# Nanobody mutations against poly [ADP-ribose] polymerase

Target, poly [ADP-ribose] polymerase: MKKREITISPTFQSTSPQNAFSGHSRQPPIIFGESTRTKDHYLPSTDCSSERQNCTWETGKTNKQDKERRDNIPEYWADMNQQLFCVIQLQPGQSEYESVKHRFSQTCLSYRIEKIERIQNEFLWQTYQIKKKHMDMKNGHTNNEKILFHGTDADSVPHVNQHGFNRSYAGKNAVAHGKGTYFAVDAKYSADDTYSRPDSNGRKHIYVVRVLTGVYTLGHKGLITPPSKNPYNPTDLFDSVTDNIQHPKLFVVFFDNQAYPEYLITFRC

Starting nanobody, numbered sequentially along the chain: QVQLQESGGGLVQAGGSLRLSCAASGSIDSDSIMGWYRQAPGKQREFVAISSSGSTTYAGSVKGRFTISRDNAKNTVYLQMNSLEPEDTAVYYCNVFNLYSDYWGQGTQVTVSA

Folding the sequences together gives this model.
């Protein structure tokens, strides 16, 4: 069966950061456009007072804080230019490239990296960041995020880039620790051909993923959500499950917006 | 915001040693990667070494001669440079990459005379 490759052509602008500007850029390259300046007075922020509905937040202060977090786009992202998502190839020698390579190479020394790409999907990013803020507030600390790995086949890449690890994708995972999306602590786990299946050219694919593991517990077969933390408050669930609390190798998340596929590593033996 | 200040550069004869330091002001996450890059005259900036919690990576040209280390209590990263060669002459830059922002120092000059 042949899958279409639908994600690449419409999202690329000129995004080569190493060739655009200064040699030690602290910012993503500037995408050429008419004006990148935005006026600080764009009045949509003053509409915070119209949120008197009191659905899930306090009026006033929290609205401004929520808007500031939704604008927390990494400084090095290229201009999206109204695209739904962009895939940006990183260049060897840049701090971002070397940082991602460093994480992968900790357990994958014998593999050859062909490229590292950053996935820029603003909608997925913003919904992930909202979930993170909620989890930080719920848990009373900010240590809720882990950088983990997910091996996949080439046919799944367009779906993950566009939709992330939603419920439709969860059906492609194992079930030994629950019916969720599985992420590995070590890249070598995800580099196994079972998870990162080589394509016809011998290429393998691993995502480097931000995952909201939060407060976690031991998983088991049959879970469709995490267990409750407290039998006297059954709606207060753990955030994720793991295969081993003391020495985790895997984490499983069950809800949309708990993971963001930030980087894609293409590699081979 | 994080600000970085390098120190420890200077002039040294080939075969000699130097130790660079980089002090960071502000909060550094445990997930941040700290590292060293260098730029020789007329060349592009190149990777030298990076460190994360418990792990290090080196460029091939410096492996075995340079050692990166961190003192988390002082928010400081070090680069011990041994067996220096004239080809190591460059401005050395400290870097912190914290998943949202990419921070750089002003650089410190290292000059290795034959």

All structures and binding effects described here were computed, not measured.

## Threonine 57 to leucine, phenylalanine 97 to leucine, serine 101 to alanine

In CDR2, Thr57 hydrogen-bonded to target His102. In CDR3, Phe97 rested against target Tyr76, Glu96 and Ser99, while Ser101 grazed the surface. Against the parent, the best design so far, this variant was at a large predicted disadvantage. No reliable pose emerged, so no single mutation could be blamed.

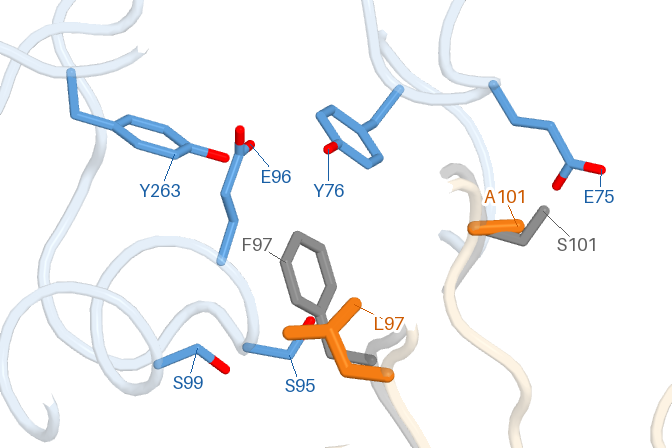
Leucine 97 and alanine 101 overlaid on the parent's pose near Tyr76 and Glu96, with old side chains gray, new ones orange and target residues blue. In every panel, a dashed line is a polar contact in that particular model; a bond that most other predictions lack is treated as absent in the text.

## Phenylalanine 97 to tyrosine, leucine 99 to glutamate

Near Phe97, Leu99 contacted target Ile147 and Arg210, its backbone hydrogen-bonding to target Tyr76 and Arg210. Predicted binding dropped sharply. The pose was uncertain, though a charge beside nonpolar Ile147 may have been costly.

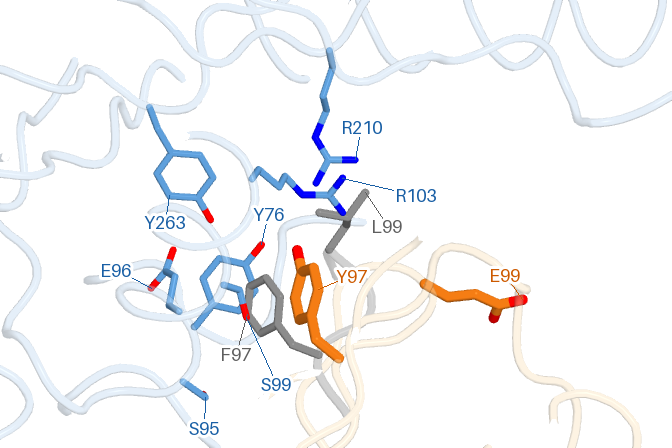
Tyrosine 97 and glutamate 99 overlaid on the parent's pose near target Tyr76, Glu96 and Arg210.

## Phenylalanine 97 to arginine

This mutation replaced only the ring lying against target Tyr76, Glu96 and Ser99. The modelled interface became much stronger, and the variant became the parent. Arg97 lay against Glu96, plausibly helped by their opposite charges. The pose shifted, losing three backbone hydrogen bonds but letting binder Tyr100 hydrogen-bond to target Glu145 and lean on Arg210.

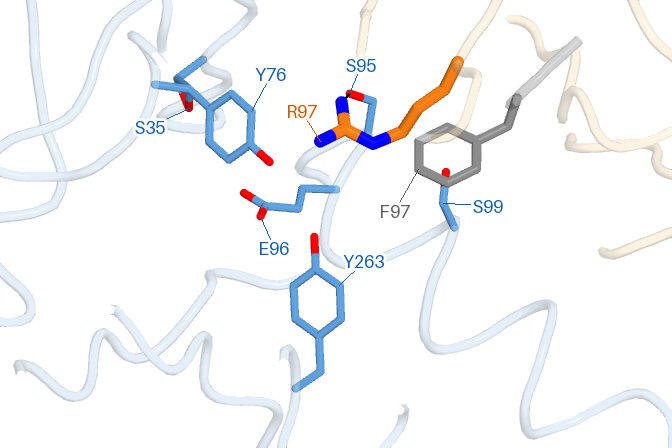
Phenylalanine 97 to arginine, near target Tyr76 and Glu96.

## Aspartate 31 to glycine, leucine 99 to histidine

Asp31 in CDR1 brushed target Arg103, and Leu99 contacted target Ile147 and Arg210. The variant was predicted to bind more weakly than the parent. Both replacements kept those contacts in a shifted pose, leaving the decline unexplained.

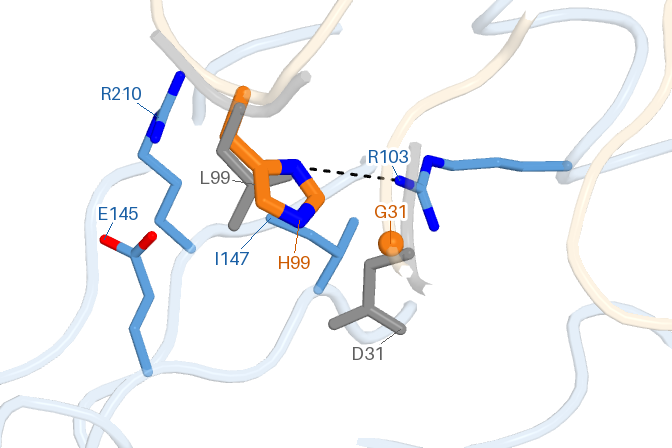
Glycine 31 and histidine 99, near target Arg103, Ile147 and Arg210.

## Arginine 97 to serine

Arg97 lay against target Glu96. Computed target engagement was greatly reduced relative to the parent. No dependable pose was found; serine was perhaps too small to fill the space.

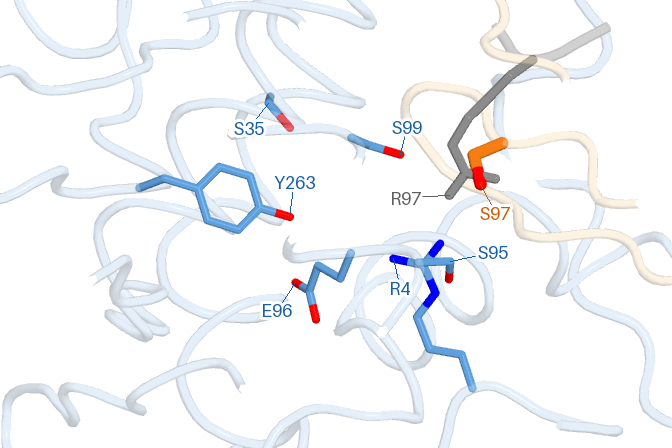
Arginine 97 to serine, near target Glu96 and Ser99.

## Serine 55 to glutamine, aspartate 102 to arginine

Ser55 in CDR2 touched target Gln106, and Asp102 in CDR3 hydrogen-bonded to target Ser95. The predicted advantage went heavily to the parent. The variant could not be placed reliably, and either crowding or the reversed charge could have been responsible.

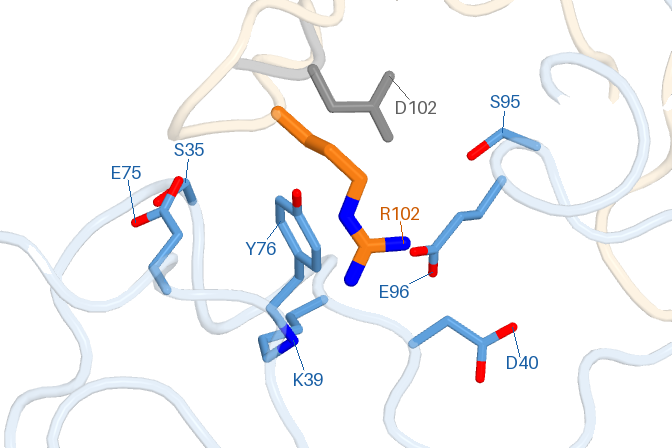
Aspartate 102 to arginine, near target Ser95 and Glu96.

## Serine 52 to aspartate

Ser52 in CDR2 hydrogen-bonded to target His102 and Gln106. With aspartate, predicted binding fell steeply. Asp52 formed a salt bridge with target Arg103, but the pose moved, separating binder Leu99 from target Ile147 and breaking binder Tyr100's bond to target Glu145. These losses apparently outweighed the new contacts.

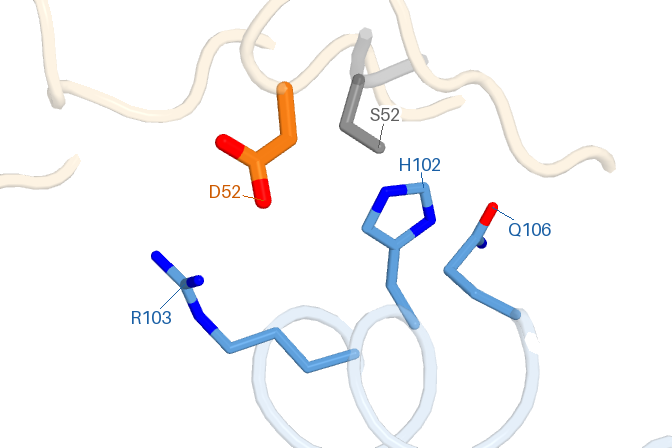
Serine 52 to aspartate, near target His102, Arg103 and Gln106.

## Tyrosine 100 to lysine

Tyr100 in CDR3 nestled against target Trp125, Glu145 and Arg210 and hydrogen-bonded to Gln129 and Glu145. The modelled interface became much weaker. In a shifted pose, Lys100 only skimmed target Pro74, Glu75 and Tyr76, suggesting that a flexible chain could not replace the flat ring and its hydroxyl.

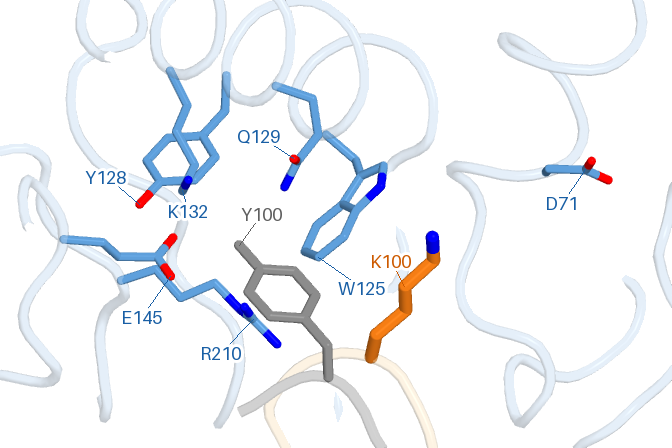
Tyrosine 100 to lysine, near target Trp125, Glu145 and Arg210.

## Threonine 56 to lysine, arginine 97 to phenylalanine

Thr56 in CDR2 grazed target His102, and Arg97 contacted target Glu96. The variant was expected to bind far more weakly than the parent. Phe97 recovered its original contacts and the three backbone hydrogen bonds returned, while Lys56 stayed peripheral. Undoing the earlier arginine gain probably mattered, although lysine may have contributed.

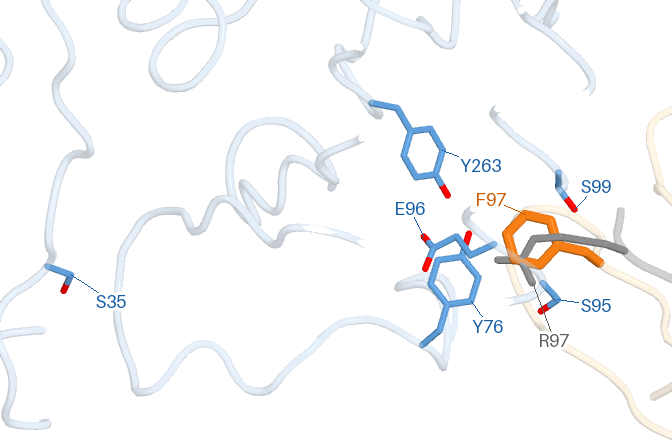
Arginine 97 to phenylalanine, near target Tyr76, Glu96 and Ser99.

## Serine 55 to isoleucine

Ser55 sat against target Gln106. Predicted engagement was sharply reduced, and no trustworthy pose emerged. Together with the glutamine variant, this suggested little room for a larger side chain.

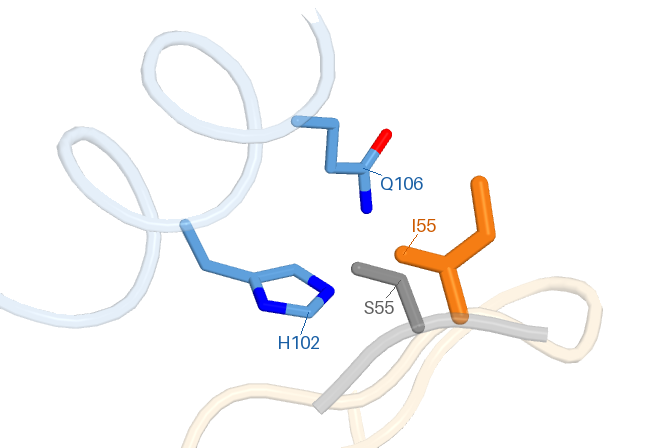
Serine 55 to isoleucine, near target His102 and Gln106.

## Tyrosine 100 to glutamine

Tyr100 supplied both packing and hydrogen bonds around target Trp125, Gln129 and Glu145. The parent held a large predicted advantage. The pose shifted and Gln100 made no lasting contact, so hydrogen-bonding ability without the ring seemed insufficient.

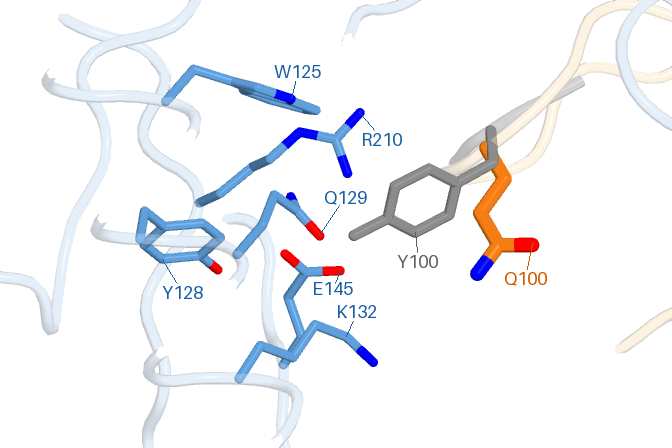
Tyrosine 100 to glutamine, near target Trp125, Gln129 and Glu145.

## Threonine 56 to tyrosine, aspartate 102 to serine, tyrosine 103 to threonine

Thr56 brushed target His102, binder Asp102 hydrogen-bonded to target Ser95, and Tyr103 in CDR3 had no stable contact. Computed binding dropped greatly. Ser102 lost the hydrogen bond, and as the pose moved, binder Tyr100 lost contacts with target Gln129 and Arg210. Either loss could have mattered.

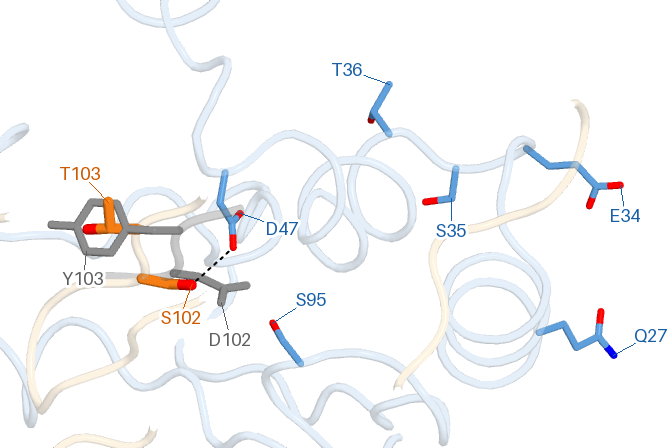
Serine 102 and threonine 103, near target Ser35 and Ser95.

## Serine 52 to aspartate, leucine 99 to tryptophan

Ser52 hydrogen-bonded to target His102 and Gln106, while Leu99 contacted target Ile147 and Arg210. The predicted interface became stronger, making this variant the parent. In a shifted pose, Trp99 spread across target Ser99, Val100, Arg103, Ile147 and Tyr263. Asp52 formed a salt bridge with Arg103 and a hydrogen bond with His102. Since aspartate alone had fared badly, tryptophan made the difference here, probably by filling a largely nonpolar patch more completely.

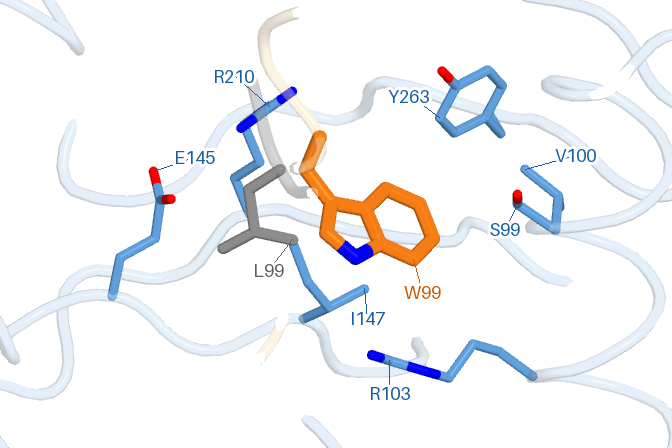
Leucine 99 to tryptophan, near target Val100, Arg103, Ile147 and Tyr263.

## Glycine 54 to aspartate, threonine 56 to serine, arginine 97 to phenylalanine

Gly54 in CDR2 had no stable contact, and Thr56 grazed target His102 and Gln106. Arg97 now made a salt bridge with target Glu96 and a hydrogen bond with Tyr263. The variant was predicted to bind more tightly than the parent and was kept. Phe97 again met target Tyr76, Glu96 and Ser99, and Trp99 gained a backbone hydrogen bond to Tyr76 while leaving Ser99. Asp54 and Ser56 added no contacts. Phenylalanine may have suited a tryptophan neighbour, but no mutation was isolated.

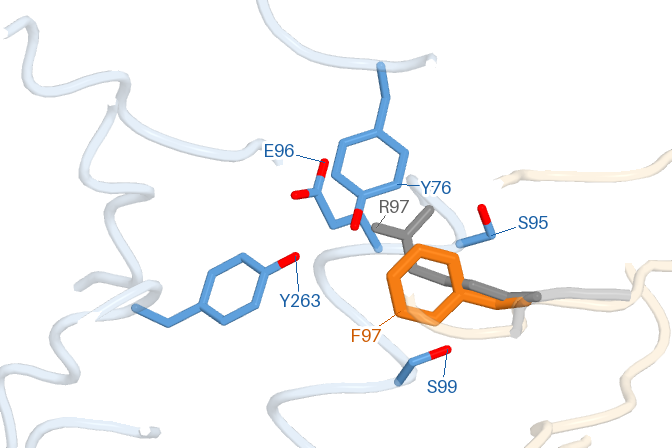
Arginine 97 to phenylalanine, near target Tyr76, Glu96 and Tyr263.

## The resulting design

The best design overall: QVQLQESGGGLVQAGGSLRLSCAASGSIDSDSIMGWYRQAPGKQREFVAISDSDSSTYAGSVKGRFTISRDNAKNTVYLQMNSLEPEDTAVYYCNVFNWYSDYWGQGTQVTVSA

It differed from the start by Asp52, Asp54, Ser56 and Trp99, and was predicted to bind far better, with a confidently modelled interface.

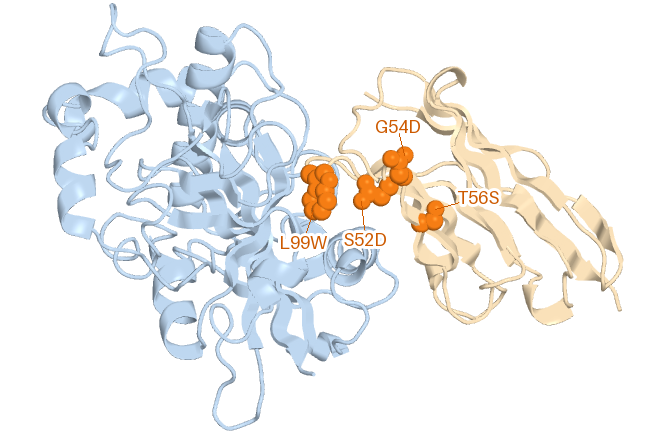
The final complex, with the target pale blue, the binder pale orange and changed side chains as orange spheres.

## What the target wants

The predictions favored an aromatic CDR3: tryptophan 99 against target Val100, Ile147 and Tyr263, and tyrosine 100 against target Trp125 and Arg210, hydrogen-bonding to Gln129 and Glu145. Position 97 suited a large side chain, arginine alongside leucine 99 or phenylalanine in the final combination.

Along the target helix bearing His102, Arg103 and Gln106, they favored small polar residues at binder positions 55 and 57, with aspartates 31 and 52 facing Arg103. Aspartate 52 succeeded only alongside tryptophan 99. Binder Asp102 kept its bond to target Ser95, while Ile33, Tyr37, Phe47, Ile50 and Trp104 supplied packing that was never varied.

The predictions argued against removing the ring at 100, shrinking 97 to serine, enlarging 55, or adding a salt bridge at the expense of CDR3's fit.